Side-chain changes in a minibinder against Coat protein F

The target is Coat protein F from Thermoactinomycetaceae, or possibly one domain of it. Its binding site is a largely helical surface, with some adjoining loop, where aliphatic and aromatic side chains lie among charged and polar ones.

Target sequence: MQISTKDLSYLSDEMSWELLAMKKCNHFAQECQDEQVRQLLHQVGQMHQNHYEMLLNQLQQATEPTGAPGAGNPSVTQ

Starting binder sequence: GREELEEDLAELKEIHREPVAMYAQEKRPIASAKNILHRNGMSKERSDALADKMFRALANYRALIAYLEMLIEEIEEALA

Computed backbone of the complex, before any changes:
Amino acid sequence: MQISTKDLSYLSDEMSWELLAMKKCNHFAQECQDEQVRQLLHQVGQMHQNHYEMLLNQLQQATEPTGAPGAGNPSVTQ
Amino acid sequence: GREELEEDLAELKEIHREPVAMYAQEKRPIASAKNILHRNGMSKERSDALADKMFRALANYRALIAYLEMLIEEIEEALA
Repeated sequence: MQISTKDLSYLSDEMSWELLAMKKCNHFAQECQDEQVRQLLHQVGQMHQNHYEMLLNQLQQATEPTGAPGAGNPSVTQ
Repeated sequence: GREELEEDLAELKEIHREPVAMYAQEKRPIASAKNILHRNGMSKERSDALADKMFRALANYRALIAYLEMLIEEIEEALA
């Protein structure tokens, strides 16, 4: 499985957005006095972290060599 | 008092702006990521499942935004 340079850039942009969104949610949760707003912000922040991890996992699979074996060093990780 | 309500309102409005912007921006990247992953080798079943999971997460944004808007409206009515 290979990913084009343009598609890699698009996914990288989304992953960066997810991390920024998570950090903003955590920042506003620290400043908010309403407990339910804080809990909702933490939930949204956690979901952005999950989205980031989901996309990172797929990106790592998409950028790994999956073609025919040659004289390469296959890299297998969990 | 009125001054405390005005300070709370300003804080809530500042907090509210970011989730609204993030929610509006999130839908497009999710659809795009699904299509990108599929055309780069992920099965349609897996790319659809990934996107569905991410789209379901948007419900938490809607809950947050709705609650913030409710709080803002309550304070605005008190100040009216």

The binder has 80 residues and meets the target mainly through two helices. Its first helix runs past target Phe28, Trp17 and Asp7, and its second returns along target Met54, Val44 and Val37. Each trial makes one mutation in the parent sequence, meaning the best design so far, and is judged against it. All structures and binding changes are computed, and none is confirmed by measurement.

In trial 1, Ile30Val is predicted to weaken affinity for the target. Ile30, in the binder's first helix, has no consistent contact with the target, and the valine variant cannot be placed on the target reliably. The contacts therefore offer no explanation, and isoleucine stays.

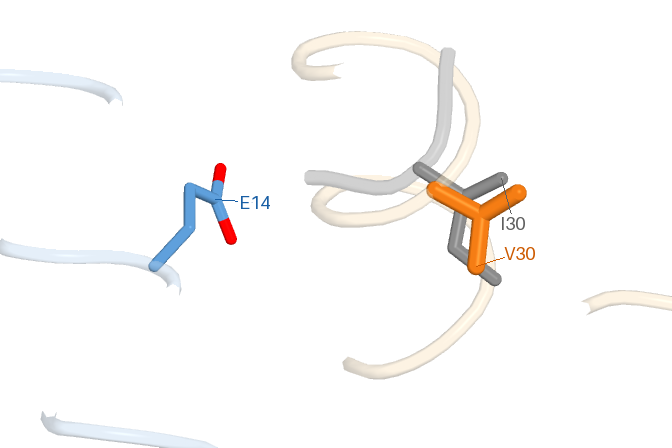
Ile30Val is shown with target Glu14, with the old side chain in gray, the new one in orange and the target residue in blue. Here and below, any dashes link polar atoms that lie close in one sampled model; some don't hold up in repeat predictions, and the text doesn't count them.

In trial 2, Glu11Leu makes a stronger predicted binder. Glu11, early in the binder's first helix, only grazes target Glu31, while leucine brushes both Glu31 and Cys32. The gain may come from removing a negative charge near an acidic target residue. Although binder Asn40 loses its contact with target Gln2 and its hydrogen bond to the Ser4 backbone, the mutation enters the parent sequence.

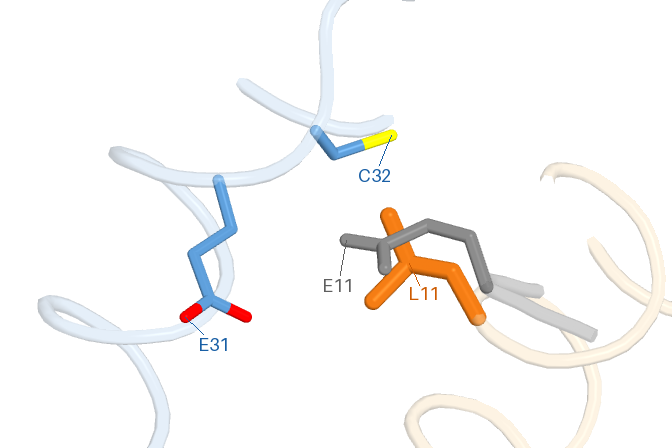
Glu11Leu is shown with target Glu31 and Cys32.

In trial 3, Pro29Asn is expected to leave the binder holding the target far more tightly. The proline has only a glancing contact with target Glu14, whereas asparagine packs against it. Binder Met22 also gains contact with target Lys24, binder Gln25 with Trp17, and binder Glu26 with Met47, while a few contacts elsewhere lapse. Proline cannot donate a helical backbone hydrogen bond, so replacing it plausibly lets the first helix settle better against the site. The mutation is carried forward.

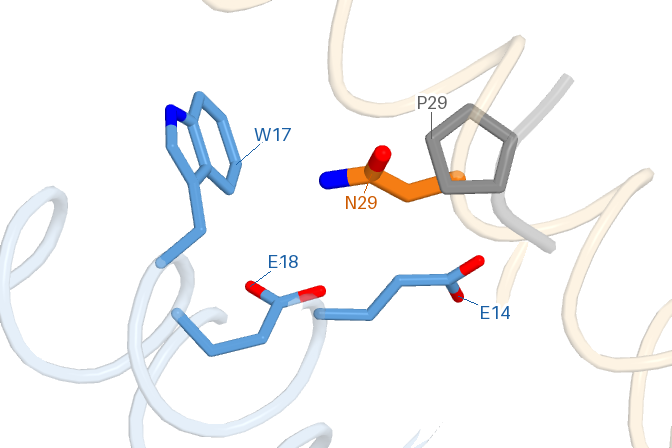
Pro29Asn is shown with target Glu14, Trp17 and Glu18.

For Ser32Arg, in trial 4, the computed verdict on binding is neutral. The serine, in the first helix, hydrogen bonds to target Glu14, and arginine instead lies against that residue and forms a salt bridge. One polar interaction seems simply to replace another, and the parent sequence is unchanged.

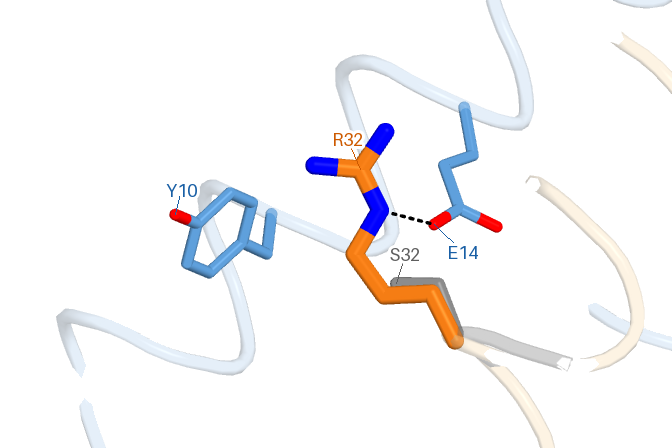
Ser32Arg is shown with target Tyr10 and Glu14.

In trial 5, Asn60Ser leaves predicted affinity about where it was. Both side chains skim target Gln43 and Val44 from the second helix, and serine also brushes Met47. Such light contact apparently contributes little, and asparagine remains.

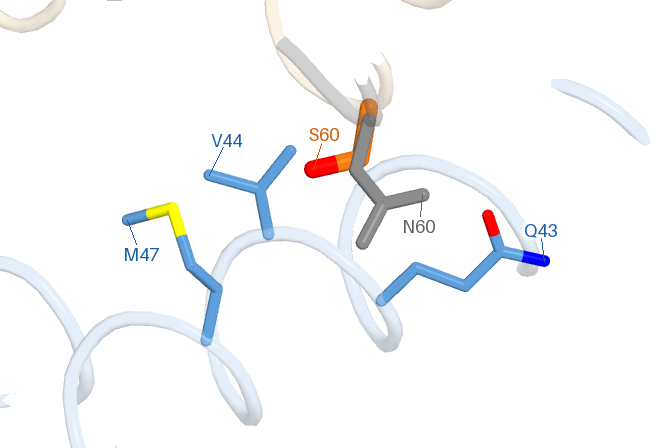
Asn60Ser is shown with target Gln43, Val44 and Met47.

In trial 6, Met22Arg yields a weaker predicted binder. From the first helix, methionine rests against target Trp17, Ala21 and Lys24, and arginine reaches the same residues. The likely cost is chemical, since a positive charge now lies on a largely nonpolar patch beside a lysine. Methionine is retained.

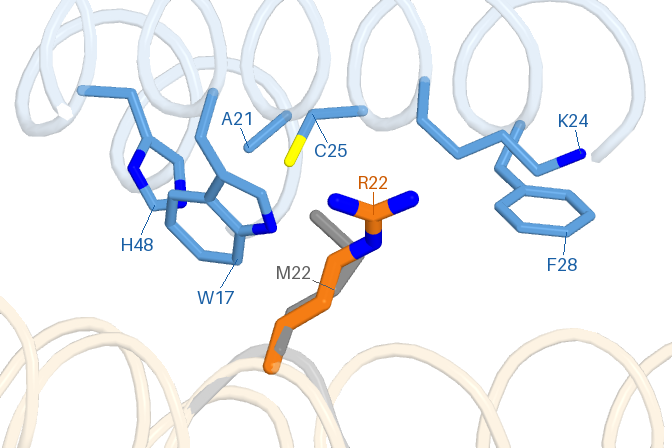
Met22Arg is shown with target residues including Trp17, Ala21 and Lys24.

In trial 7, Leu64Ile is expected to leave binding about as tight as before. Leucine, in the second helix, sits against target Leu40, Leu41 and Val44, and isoleucine trades Val44 for Val37. This hydrophobic patch seems to accept either shape, and the parent sequence keeps leucine.

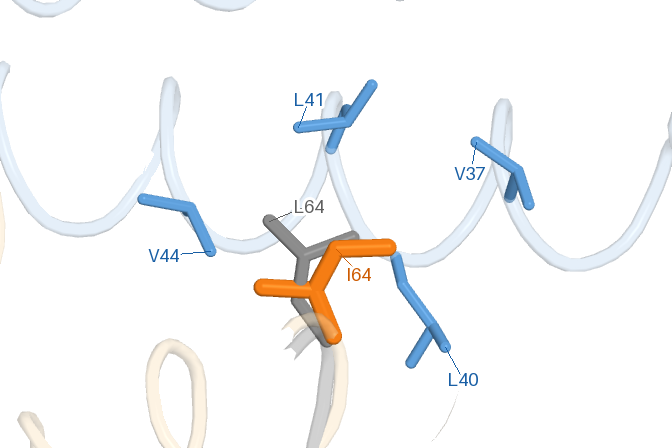
Leu64Ile is shown with target Val37, Leu40, Leu41 and Val44.

For Glu26Leu, in trial 8, the predicted effect on binding is unfavorable. Glu26, in the binder's first helix, contacts target Trp17, Met47 and His48 and hydrogen bonds to His51, though it lies near the like charge of target Glu18. Leucine keeps the packing and removes the repulsion, but touches His51 without bonding to it. The hydrogen bond may be worth more than the repulsion costs, and glutamate stays.

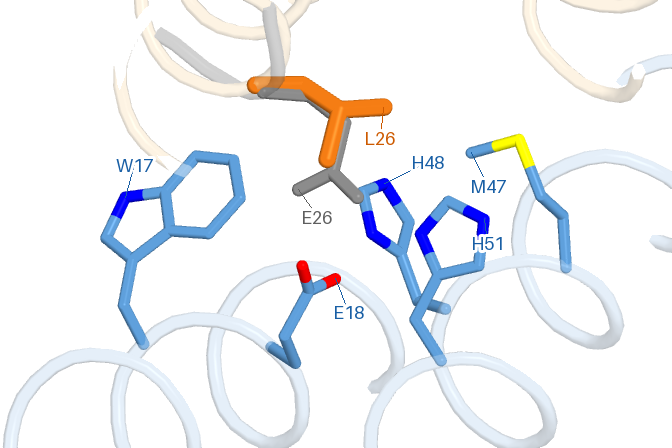
Glu26Leu is shown with target Trp17, Glu18, Met47, His48 and His51.

In trial 9, Met22Val is predicted to weaken affinity greatly. Valine still touches target Trp17 but no longer reaches Ala21 or Lys24. Taken with the arginine result, this suggests that the position needs both length and nonpolar character. The mutation is set aside.

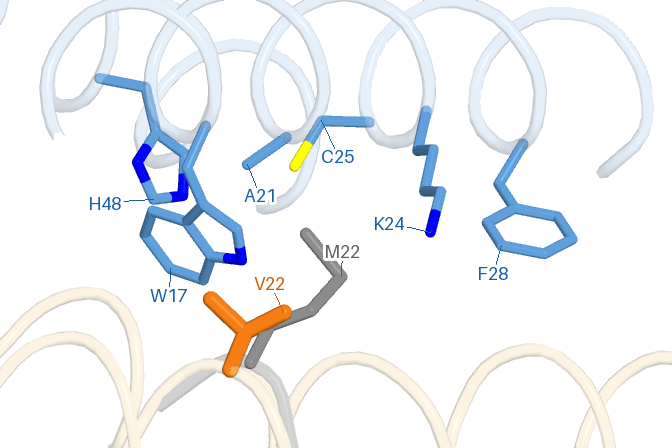
Met22Val is shown with target residues including Trp17, Ala21 and Lys24.

In trial 10, Leu64Gln gives a far weaker binder in the prediction. Glutamine meets target Leu40, Leu41 and Val44 just as leucine does, but these side chains offer its amide no hydrogen bond partner. Since isoleucine is tolerated, polarity is the likely problem. Leucine stays.

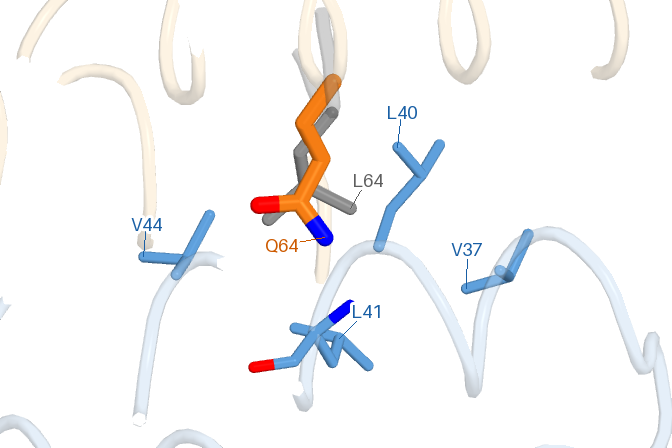
Leu64Gln is shown with target Val37, Leu40, Leu41 and Val44.

In trial 11, Ile30Phe is expected to leave the binder holding the target much less tightly. In the current parent sequence, isoleucine just grazes target His51. Phenylalanine presses against it, while binder Met54 loses its backbone hydrogen bond to that histidine, binder Leu58 loses target Met47, and binder Met22 loses target Lys24. The ring may gain its contact by displacing others, although bulk cannot explain the earlier result with valine. Isoleucine is kept.

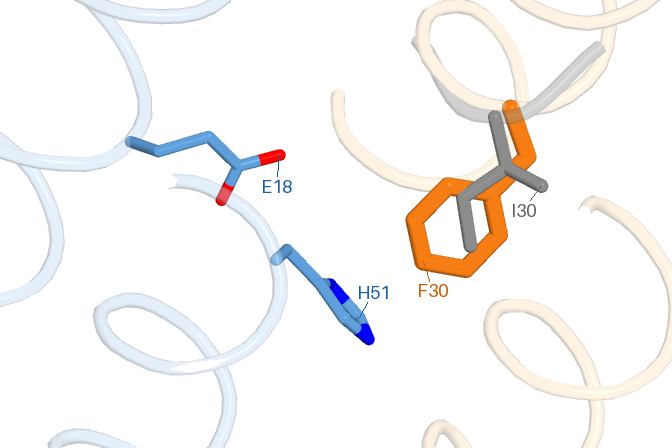
Ile30Phe is shown with target Glu18 and His51.

For Glu26Met, in trial 12, the computed verdict on binding is strongly unfavorable. Methionine lies against target Trp17, Glu18, His48 and His51 but, like leucine, lacks glutamate's hydrogen bond to His51. Both results point to that bond, although the contacts do not show clearly why methionine costs so much. Glutamate remains.

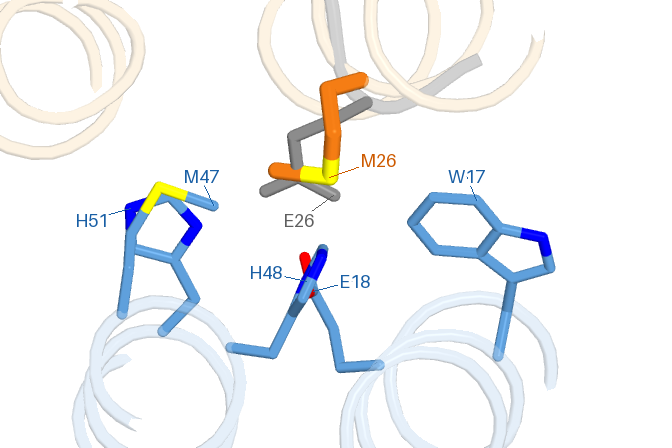
Glu26Met is shown with target Trp17, Glu18, Met47, His48 and His51.

In trial 13, Pro19Met improves predicted affinity for the target. The proline makes no lasting contact from its place in the first helix, whereas methionine reaches target Cys25, Phe28 and Leu41. Nearby, binder Leu11 takes over from Ile15 against target Cys32, and binder Glu14 gains contact with target Phe28. Covering this hydrophobic patch and removing a helical proline may both help. The mutation joins the parent sequence.

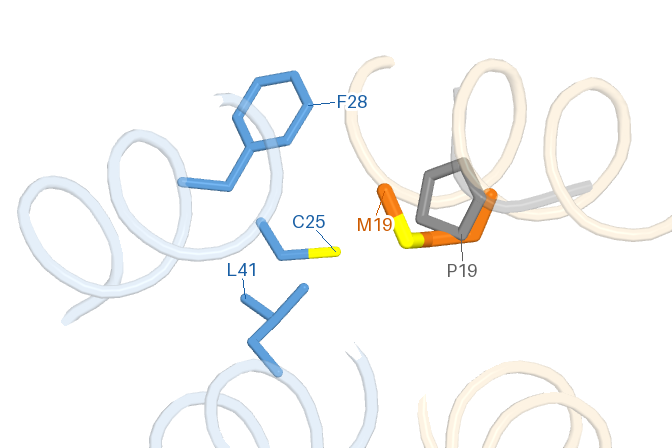
Pro19Met is shown with target Cys25, Phe28 and Leu41.

In trial 14, Glu14Asp is predicted to make a roughly equally good binder. Binder Glu14, in the first helix, leans on target Phe28, and the shorter aspartate loses that contact. The loss may matter little because binder Ile15, Glu18 and Met19 also cover the ring. The parent sequence is unchanged.

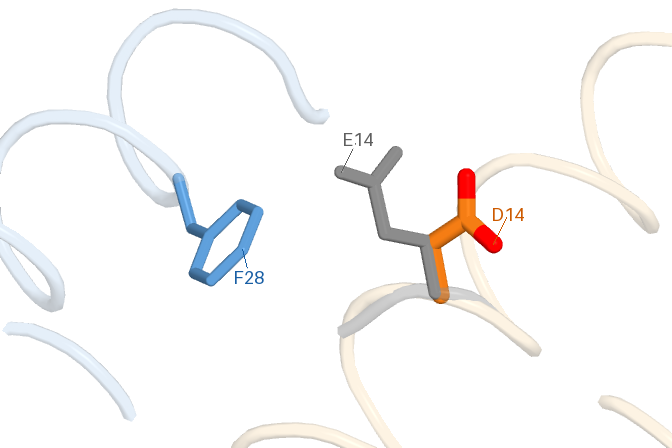
Glu14Asp is shown with target Phe28.

In trial 15, Asn40Thr is expected to leave the binder holding the target about as tightly. At the end of the first helix, asparagine now contacts target Met1, Ile3 and Asp7, with hydrogen bonds to Asp7 and the backbones of Gln2 and Ser4. Threonine merely rests against Gln2 and Ile3. The lost bonds apparently add little, perhaps because the end of the target chain is mobile and exposed to water. Asparagine stays.

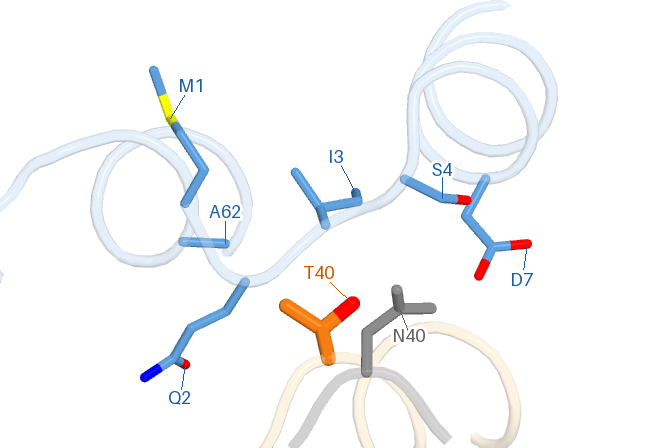
Asn40Thr is shown with target residues including Met1, Gln2, Ile3, Ser4 and Asp7.

For Tyr67Ser, in trial 16, the predicted effect on binding is neutral. Tyrosine, in the second helix, lies across target Gln36, Val37 and Leu40, which serine scarcely reaches. The ring's packing thus appears dispensable, but the mutation brings no gain and is not adopted.

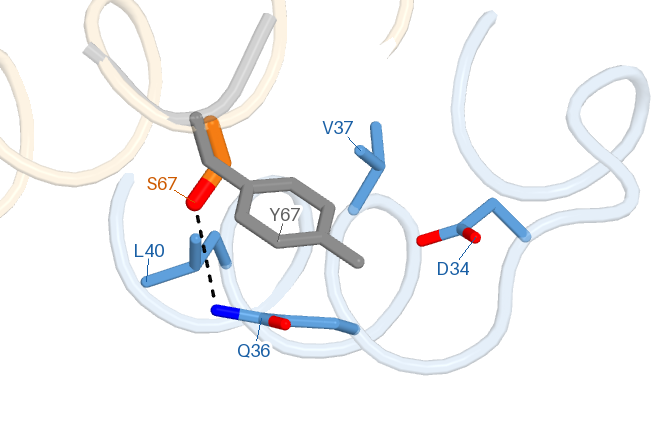
Tyr67Ser is shown with target Asp34, Gln36, Val37 and Leu40.

In trial 17, Ala63Val leaves computed affinity essentially as it is. Alanine, in the second helix, brushes target Leu40, and valine makes fuller contact with it. The added surface may be too small to matter, and alanine remains.

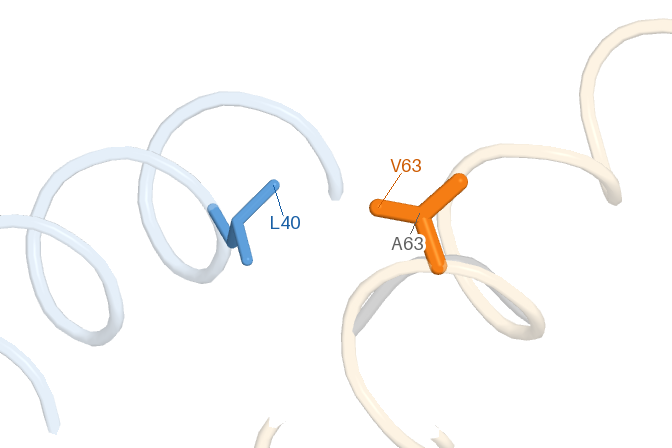
Ala63Val is shown with target Leu40.

The best design of the series is the one from trial 13, which carries Glu11Leu + Pro19Met + Pro29Asn. It is predicted to bind far better than the starting design, and its interface is modelled with confidence.

Final binder sequence: GREELEEDLALLKEIHREMVAMYAQEKRNIASAKNILHRNGMSKERSDALADKMFRALANYRALIAYLEMLIEEIEEALA

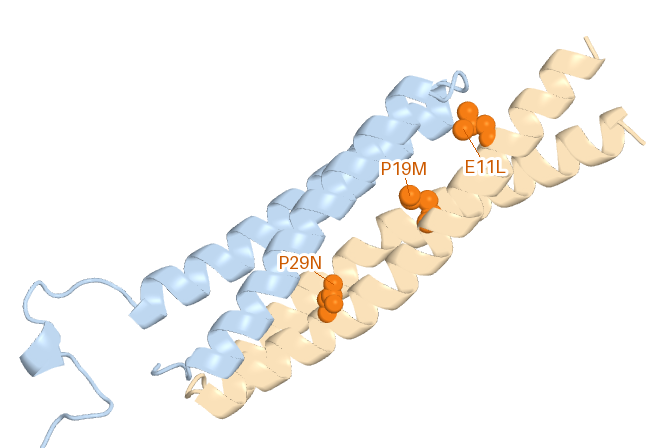
The whole final complex is shown with the target in pale blue, the binder in pale orange and the side chains that differ from the start as orange spheres.

Against this target, the predictions favor nonpolar side chains that reach its hydrophobic patches. Binder position 19 suits methionine against target Cys25, Phe28 and Leu41. Position 22 suits a long, uncharged chain such as methionine across target Trp17, Ala21 and Lys24, and position 64 suits leucine or isoleucine against target Leu40 and Leu41. The polar contact with the best support is the hydrogen bond from binder Glu26 to target His51. The predictions also favor leucine over glutamate at position 11, near target Glu31, and strongly favor asparagine over proline at position 29. That gain may owe more to helix geometry than to direct contact, since Asn29 is not among the steady contacts of the final complex.

The predictions disfavor proline at binder positions 19 and 29, a charged or short side chain at 22, a nonpolar replacement at 26, a polar one at 64, and either valine or phenylalanine in place of Ile30. Positions 14, 32, 40, 60, 63 and 67 each tolerate the substitution tried, even where contacts are gained or lost, so a contact in a modelled structure does not by itself show that a residue carries the interface.